# Mutating a minibinder against a Bacteroidota PAS domain S-box protein

The target is a PAS domain S-box protein from Bacteroidota, possibly just one domain of it.

Target sequence: MIDLRESQRVKALLENSPENFEQIIEETSLAICVTNQHGNYSAVNENYLRLYGYERDEMIGASFLIVVPEDDQDRLQDLHDIFMKLKDEIMRNWEVKNKDGHTFTISADAGFSPDIMGQPHKVTFIWPDDESDQRRMRER

Starting binder sequence: QAESGDREEARAAIEELREEFRFYIEKAKQGDEEAFDEYQYALVLFYRLIKDHDLEEYDEELKEAAQEYSEVREEARR

A model of the two together, with the target as the first chain:
């Protein structure tokens, strides 16, 4: 289960110092991604890269749907669009997939940032449910 | 511009969604985990009806329905 105290701590830092977002998202045990209004990655932290098995240059600019099983992609794109329209978070456990196609479950939290890179973004905070996936996120 | 039959059907579908929201939110408050999924599917359909038929007058209602889901979901996590 994601630690909401930790996600709220990071949200507060991002609100106060959005220009420092790259450092802020690295200083946590959570996996974090930052997606623009279209759902394309503007930034990810190292935990996120290790969790999903991608290199940074493979993710930046790609759709977040690359980590979503095909059957869920239309619905999750709609949920991202709803978040960007309403600026309210919807928390949910999701089934996701890594680069090798291994599926696993996560718990997530999200926050809206109006000013990362001068543009609106969704910031998603992720904690994998299984300890084996949590260990992989911490290890190289 | 004259309202089309498609928009009238969309409004009727929104009326039906209100009853689904009421039904599933009460089930979710009682601990029915599948009711959260059903409410979320209803939110997506509501959004699509608004977007696809230019029914922006429902934007505040969509926001209220999404906020209620989030509030009940957060309480259930305690």
């Amino acid at each position: 289960m994601i630690d909401l105290r930790e996600s709220q701590r990071v949200k507060a830092l991002l609100e106060n110092s959005p220009e420092n977002f790259e450092q802020i998202i690295e200083e946590t045990s959570l996996a974090i991604c930052v997606t623009n209004q279209h759902g394309n990655y503007s930034a990810v932290n190292e935990n996120y890269l290790r969790l999903y098995g991608y290199e940074r240059d493979e993710m930046i600019g790609a759709s977040f749907l690359i980590v979503v099983p095909e059957d869920d992609q239309d619905r999750l794109q709609d949920l991202h669009d709803i978040f960007m329209k309403l600026k309210d978070e919807i928390m949910r456990n999701w089934e996701v997939k890594n680069k090798d196609g291994h599926t696993f479950t996560i718990s997530a939290d999200a926050g809206f940032s109006p000013d990362i890179m001068g543009q609106p973004h969704k910031v998603t905070f992720i904690w994998p449910d299984d300890e084996s996936d949590q260990r992989r996120m911490r290890e190289r | 511009q004259a309202e089309s039959g498609d928009r009238e059907e969309a409004r009727a579908a929104i009326e039906e969604l209100r009853e689904e929201f009421r039904f599933y939110i009460e089930k979710a408050k009682q601990g029915d985990e599948e009711a959260f999924d059903e409410y979320q599917y209803a939110l997506v359909l509501f959004y699509r009806l608004i977007k696809d038929h230019d029914l922006e007058e429902y934007d505040e209602e969509l926001k209220e329905a999404a906020q209620e889901y989030s509030e009940v979901r957060e309480e259930a996590r305690r």

The structures and binding effects here come from computation, so treat them as plausible estimates, since none was measured.

## 1. E74Q

E74Q left predicted binding essentially unchanged. On the binder's third helix, E74 only grazed target M91, and the glutamine only grazed target L4. Removing a charge this far out on the rim apparently mattered little. The starting design remained the template, the best design so far and the basis for the next variant.

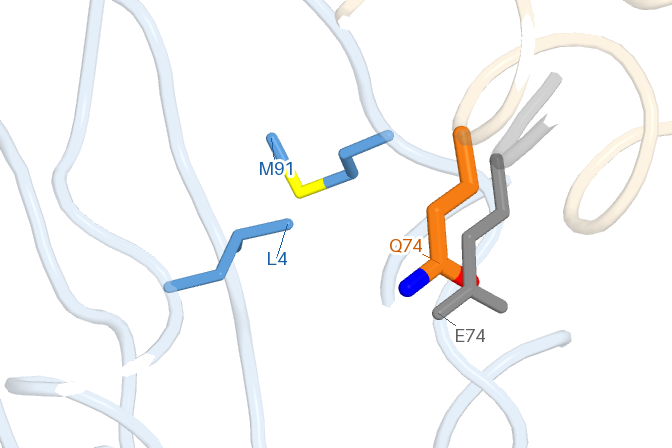
E74Q near target L4 and M91, with the old side chain in gray, the new one in orange and target residues in blue. In every panel, a dashed line is a polar contact in that particular model; the description keeps to bonds found in a majority of the models.

## 2. R48G

R48G was predicted to bind worse. R48, on the binder's second helix, had formed a salt bridge with target D78, and the glycine variant could not be placed reliably on the target. Glycine removes that charge pairing and also tends to destabilize helices, so either effect could have contributed. R48 stayed.

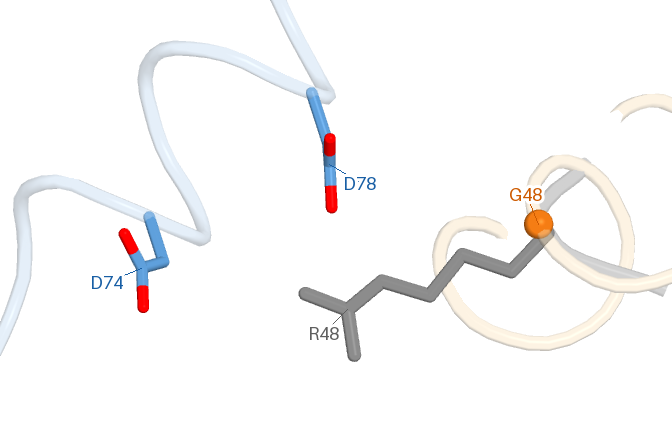
R48G with target D74 and D78.

## 3. Y47F and L62Q

Predicted affinity fell sharply with Y47F and L62Q together. Binder Y47, on helix 2, had packed against target D81, I82 and K85, while L62, on helix 3, lay against target L86. The variant had no dependable binding pose. Phenylalanine keeps the tyrosine ring, whereas glutamine puts a polar amide into a leucine-to-leucine contact. That made L62Q the likelier culprit, although the pair could not separate them. Both were dropped.

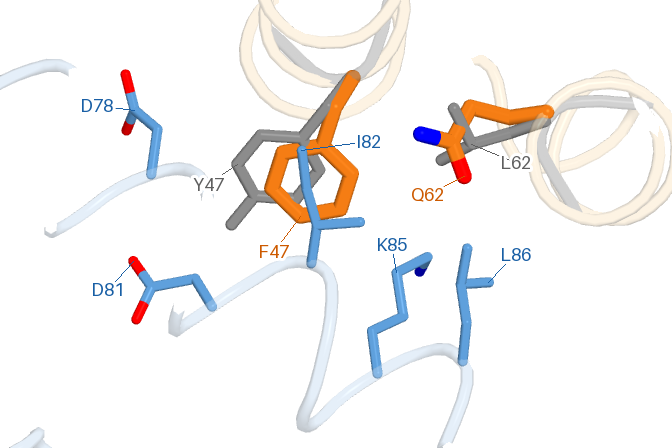
Y47F and L62Q laid onto the template's pose, with target D78, D81, I82, K85 and L86.

## 4. S70N

The calculation rated S70N about level with the template. Binder S70, on helix 3, had hydrogen bonded to the backbone of E89 in a target loop. Asparagine kept that bond and added packing against target I90, and binder Y69 picked up target M91. These extra contacts brought no clear predicted benefit in this setting, so serine stayed.

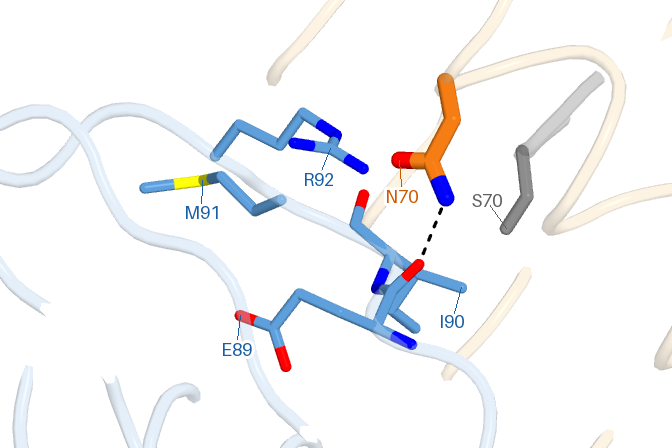
S70N beside target E89, I90, M91 and R92.

## 5. Y47F and K51R

Y47F combined with K51R was predicted to boost binding. F47 covered target D81, I82 and K85 just as tyrosine had. A turn further along binder helix 2, K51 had lacked a consistent partner, but arginine formed a salt bridge with target D78, the aspartate already engaged by binder R48.

The longer, forked arginine side chain offers a plausible reason for the gain, though neither mutation was tested alone. Seeing F47 accommodated here also strengthened the suspicion against L62Q. This variant became the template.

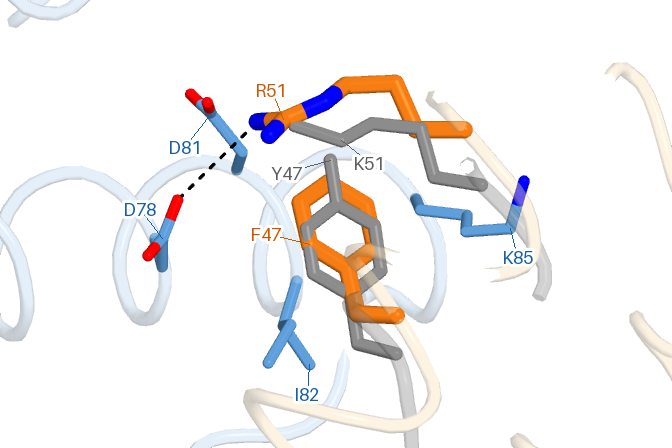
Y47F and K51R with target D78, D81, I82 and K85.

## 6. R77F

R77F made no real difference to predicted affinity. Near the end of binder helix 3, the template's arginine only brushed target L4, and phenylalanine only brushed target M1. An aromatic ring presumably has little to offer without a surface to bury itself against. R77 was retained.

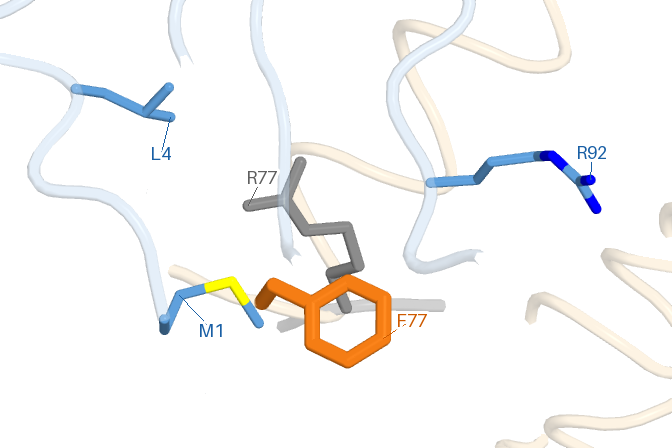
R77F near target M1, L4 and R92.

## 7. F47W and L62Y

The pair F47W and L62Y was strongly disfavored by the calculation. In the template, binder F47 sat against target D81, I82 and K85, with binder L62 also touching K85. No convincing pose emerged once both were enlarged. The bigger rings may have crowded the same stretch of target helix, but the blame could not be assigned to either one. The template was unchanged.

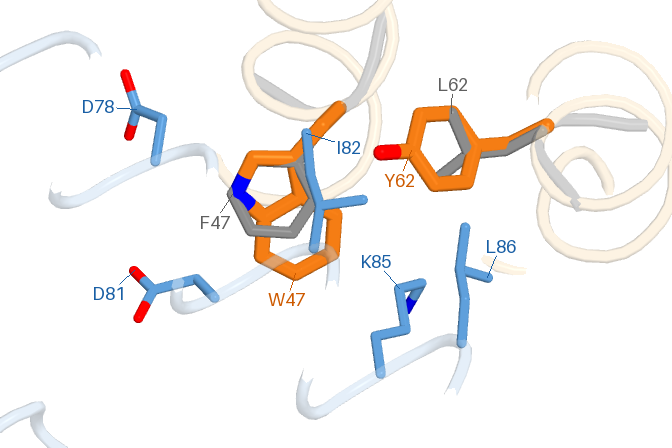
F47W and L62Y laid onto the template's pose, with target D78, D81, I82, K85 and L86.

## 8. L43Y

Predicted binding was stronger with L43Y. The leucine, on binder helix 2, had scarcely reached target I82 and I90. Tyrosine packed against both and against L79 too, spanning hydrophobic side chains from the target's helix and its neighboring loop. The ring probably filled space that leucine had left open.

The surrounding contacts shifted as well. Binder Y39 met target I90, and binder Q40 met target W94. Binder K63 traded packing on target L86 for a hydrogen bond to its backbone, while binder F47 lost touch with target K85. L43Y was carried forward.

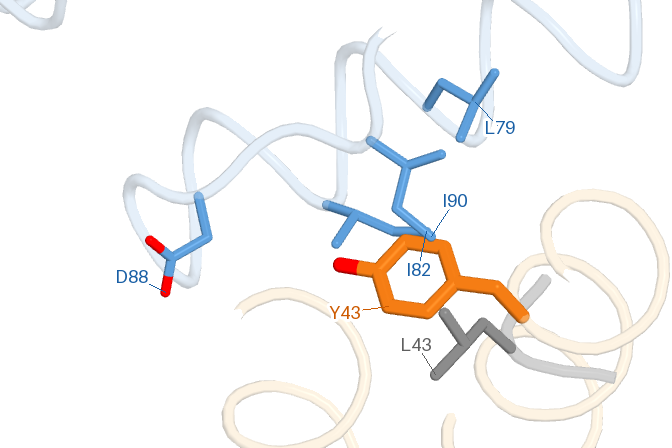
L43Y with target L79, I82, D88 and I90.

## 9. S70N

On the template containing Y43, F47 and R51, S70N was predicted to bind far better. Here the serine made only a glancing contact with target E89. Asparagine hydrogen bonded to the backbone of target E89 and M91 and packed against I90 and M91. Its amide can both donate and accept hydrogen bonds, which suits an exposed stretch of backbone.

Binder R48, K63 and R73 gained packing on target D78, L86 and R92, respectively. Meanwhile, binder E33 and F36 let go of target R92, and binder Y39 left target I90.

The same mutation had been neutral in variant 4, where serine already bonded to E89 and asparagine made no bond to M91. The intervening mutations may have positioned the helix so that the amide could be used more fully. This became the new template.

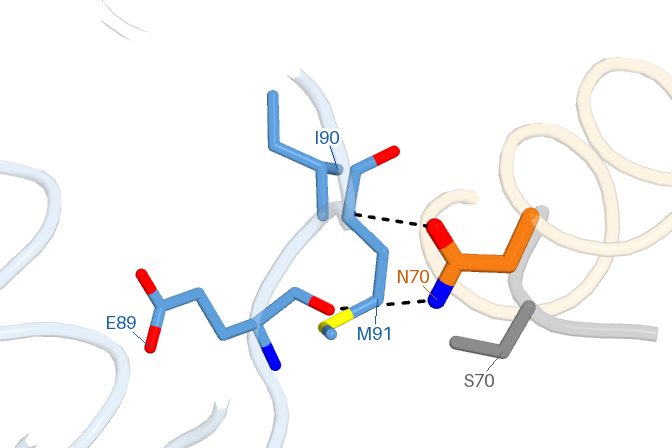
S70N against target E89, I90 and M91.

## 10. F47M

F47M was predicted to diminish binding greatly. The binder's phenylalanine had lain across target D78, D81 and I82. Methionine kept D78 and I82 but missed D81, and neighboring binder R48 lost its packing on D78. A flexible hydrophobic chain seemed a poor substitute for a broad, rigid ring on this helix surface, so F47 stayed.

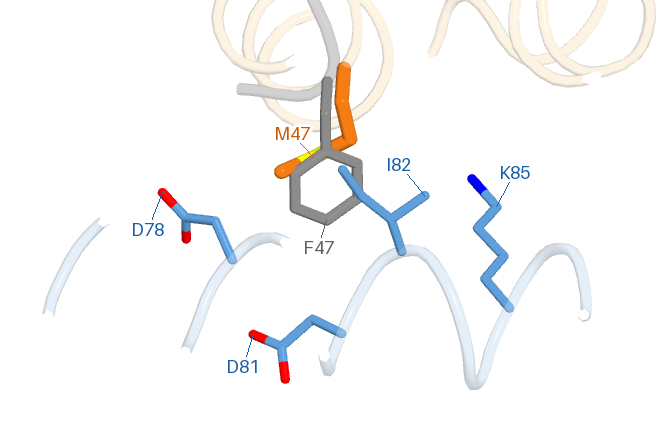
F47M with target D78, D81, I82 and K85.

## 11. V44I and A66L

With V44I and A66L, predicted affinity fell a long way. On binder helix 2, I44 touched the same target residues as valine had: R75, D78 and L79. On helix 3, A66 had hardly met target I90, whereas leucine packed on both D88 and I90.

However, binder Y43 lost target L79 and I90, and binder Q40 lost target W94. Q40 gained a hydrogen bond to target R92, and binder F47 and D59 gained packing on target K85, evidently without making up the difference. The added bulk may have displaced Y43 from its hydrophobic patch. Neither mutation was kept.

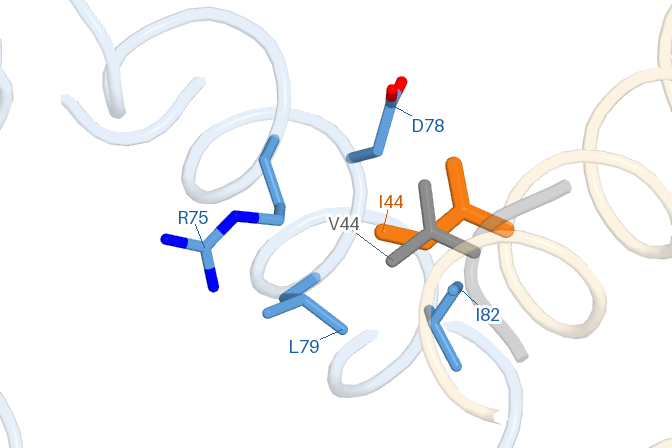
V44I with target R75, D78, L79 and I82.

## 12. N70M

Predicted binding was much weaker for N70M. Methionine still lay along the target loop, touching E89, I90 and R92, but it could not reproduce asparagine's hydrogen bonds to the backbone of E89 and M91. Elsewhere, binder Q40 gained target L79 and binder V44 lost target R75. The result suggested that polar bonding, more than surface coverage, was what made N70 useful, and it was retained.

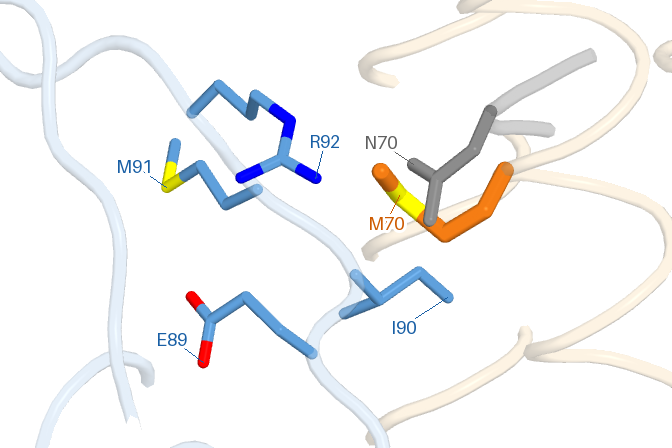
N70M beside target E89, I90, M91 and R92.

## 13. D59L

The calculation heavily disfavored D59L. On binder helix 3, D59 had formed a salt bridge with target K85 while packing against L86. Leucine preserved only the L86 contact, leaving the lysine without that acidic partner, which was probably the main cost.

The changes also spread along the interface. Binder R73 lost its hydrogen bond to the backbone of target M91, and binder V44 and F47 lost target R75 and D78, respectively, although binder Q40 gained target L79. D59 stayed.

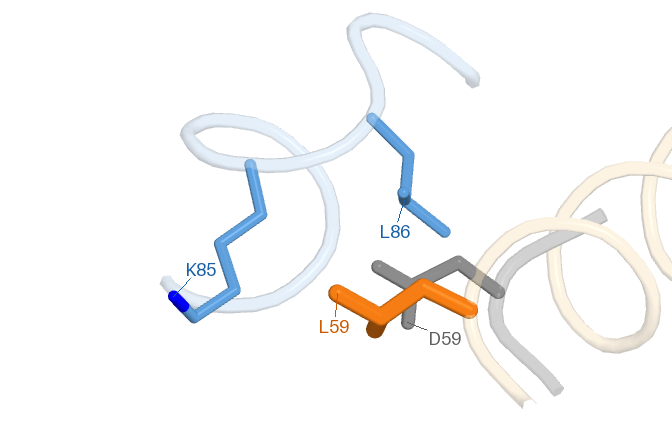
D59L with target K85 and L86.

## 14. D37W

D37W was predicted to bind much worse. The aspartate, on binder helix 2, had paired with target R92. Tryptophan packed against that arginine, as aromatic rings often do, but gave up the salt bridge. Binder Q40, V44 and R48 also lost packing on target I90, R75 and D78, respectively, hinting that the large ring disturbed how the helix sat. The template kept D37.

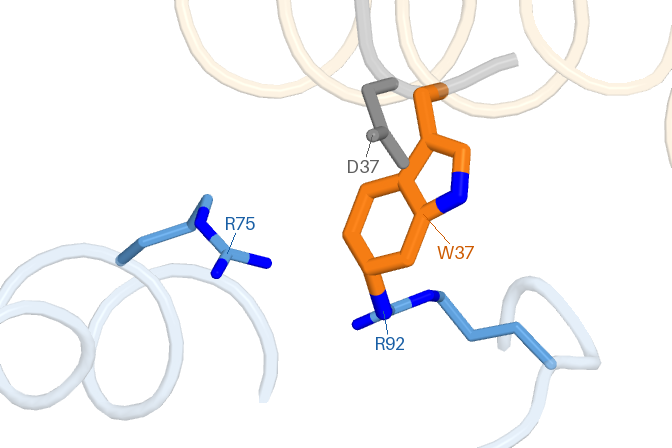
D37W with target R75 and R92.

## 15. F36I and Q40I

Predicted affinity fell when F36I and Q40I were combined on binder helix 2. I36 packed against target R92, which phenylalanine had only skimmed. Q40 had hydrogen bonded to target R75 and packed on R75, I90 and W94, whereas I40 touched just I90 and R92.

New contacts appeared from binder E33 (a salt bridge to target R92), A66 (packing on D88) and Y69 (a hydrogen bond to the M91 backbone). Binder V44 and R73 lost packing on target R75 and R92, respectively. Weakening the hold on R75 is a reasonable explanation, though Q40I was not isolated. Both mutations were discarded.

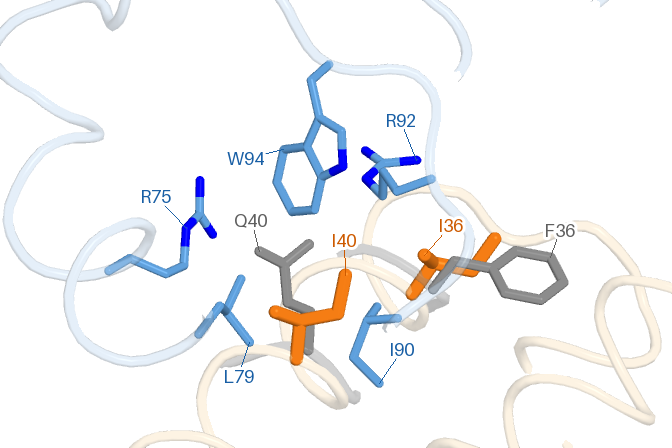
F36I and Q40I with target R75, L79, I90, R92 and W94.

## 16. Q40R and K63S

Q40R together with K63S was predicted to diminish binding severely. The binder adopted a different pose, with R40 away from target R75 and W94. It instead formed a salt bridge with target D88, hydrogen bonded to the E89 backbone and packed on L86, D88 and I90.

On binder helix 3, K63 had supplied a salt bridge to D88, a hydrogen bond to the L86 backbone and packing on both residues. Serine made no lasting contact. Repulsion from R75 and the vacancy at D88 could both have encouraged the arginine to move, but their effects were inseparable here. The template stood.

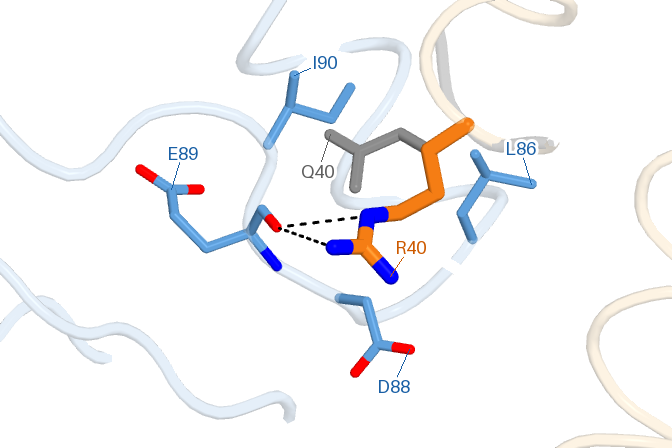
Q40R with target L86, D88, E89 and I90, the old binder laid onto the new pose.

## 17. R18L and V44I

The variant carrying R18L and V44I was disfavored by the calculation. Position 18, on binder helix 1, had no regular target contact with either side chain. I44 again kept valine's partners, target R75, D78 and L79.

Binder R48 lost its packing on target D78. Binder R73 lost its hydrogen bond to the target M91 backbone and sat close to the similarly charged target R92. Both variants containing V44I had lower predicted affinity, suggesting little spare room there, but R18L could also have affected the binder's fold. Neither was adopted.

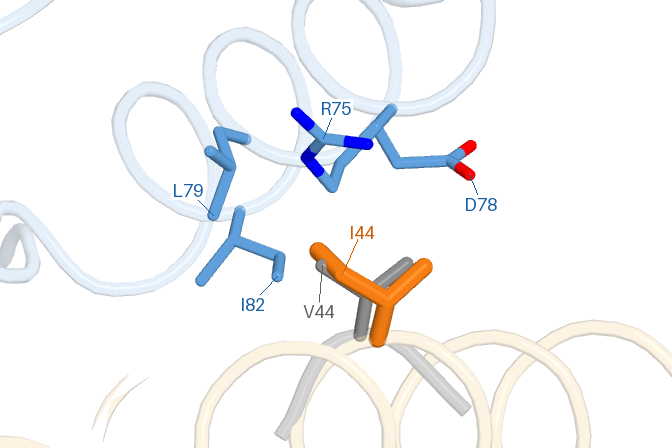
V44I among target R75, D78, L79 and I82.

## 18. F47V and Q67K

Predicted binding was far weaker with F47V and Q67K. Valine retained target D78 and I82 but, like methionine, failed to reach D81. Position 67, on binder helix 3, stayed clear of the target before and after. Binder Q40 lost its hydrogen bond to target R75, and binder Y43 and V44 lost target I82 and D78, respectively. Given the F47M result, removing the ring was the more likely cause. The template was kept.

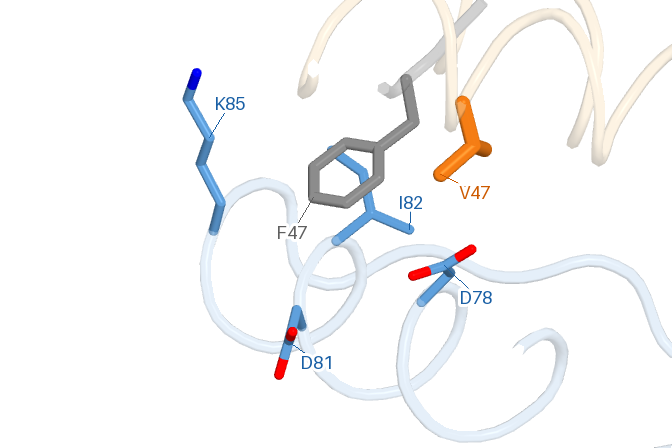
F47V with target D78, D81, I82 and K85.

## 19. F47K

F47K caused a large fall in predicted affinity. Binder F47 had covered target D78, D81 and I82, and with lysine the model found no trustworthy pose. A positive charge might look suitable beside those aspartates, but lysine lacks a flat face to lay over I82 and would sit near target K85 and binder R48 and R51. Lost packing and charge crowding were both plausible causes. F47 stayed.

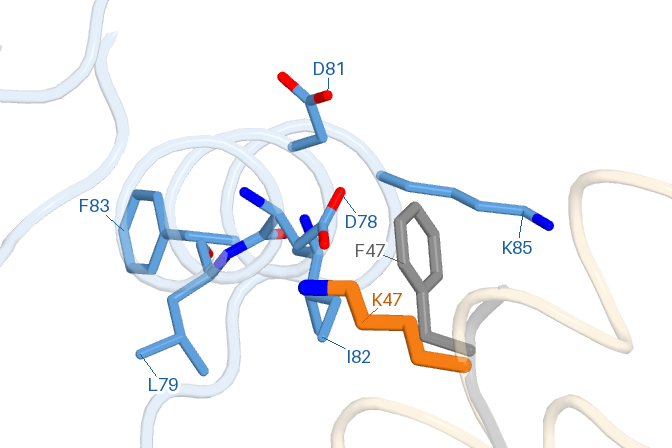
F47K laid onto the template's pose, with target D78, L79, D81, I82, F83 and K85.

## The best design and what the predictions favor

The best design was variant 9, carrying L43Y, Y47F, K51R and S70N. It was predicted to bind far better than the starting design, with a confidently modelled interface.

Final binder sequence: QAESGDREEARAAIEELREEFRFYIEKAKQGDEEAFDEYQYAYVLFFRLIRDHDLEEYDEELKEAAQEYNEVREEARR

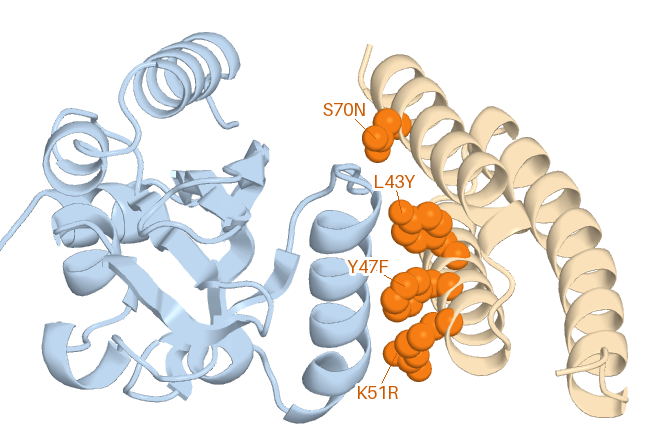
The final complex, with the target in pale blue, the binder in pale orange and side chains that differ from the start as orange spheres.

The predictions favor a closely fitted hydrophobic center, with binder helices 2 and 3 lying against the target's D74–L86 helix and the loop after it. Tyrosine at binder position 43 spans target L79, I82 and I90, and a phenyl ring at 47 covers D78, D81 and I82. Valine at 44 and leucine at 62 complete the packing along the target helix.

Around that center, they favor matched charges: binder R48 and R51 for target D78, binder D37 for R92, binder D59 for K85, and binder K63 for D88. Amides suit the remaining key sites, with binder Q40 bonding to target R75 and binder N70, supported by R73, bonding to the loop backbone. N70 paid off only once the other mutations were in place.

The calculations argue against nonaromatic residues at 47, glycine at 48, and hydrophobic replacements for D37, D59 or N70. Extra bulk at 44, 47, 62 or 66 and substitutions at 40 or 63 also look risky, although that evidence came from paired mutations. The changes tried at binder positions 74 and 77 offered little, as both lie at the edge of the interface.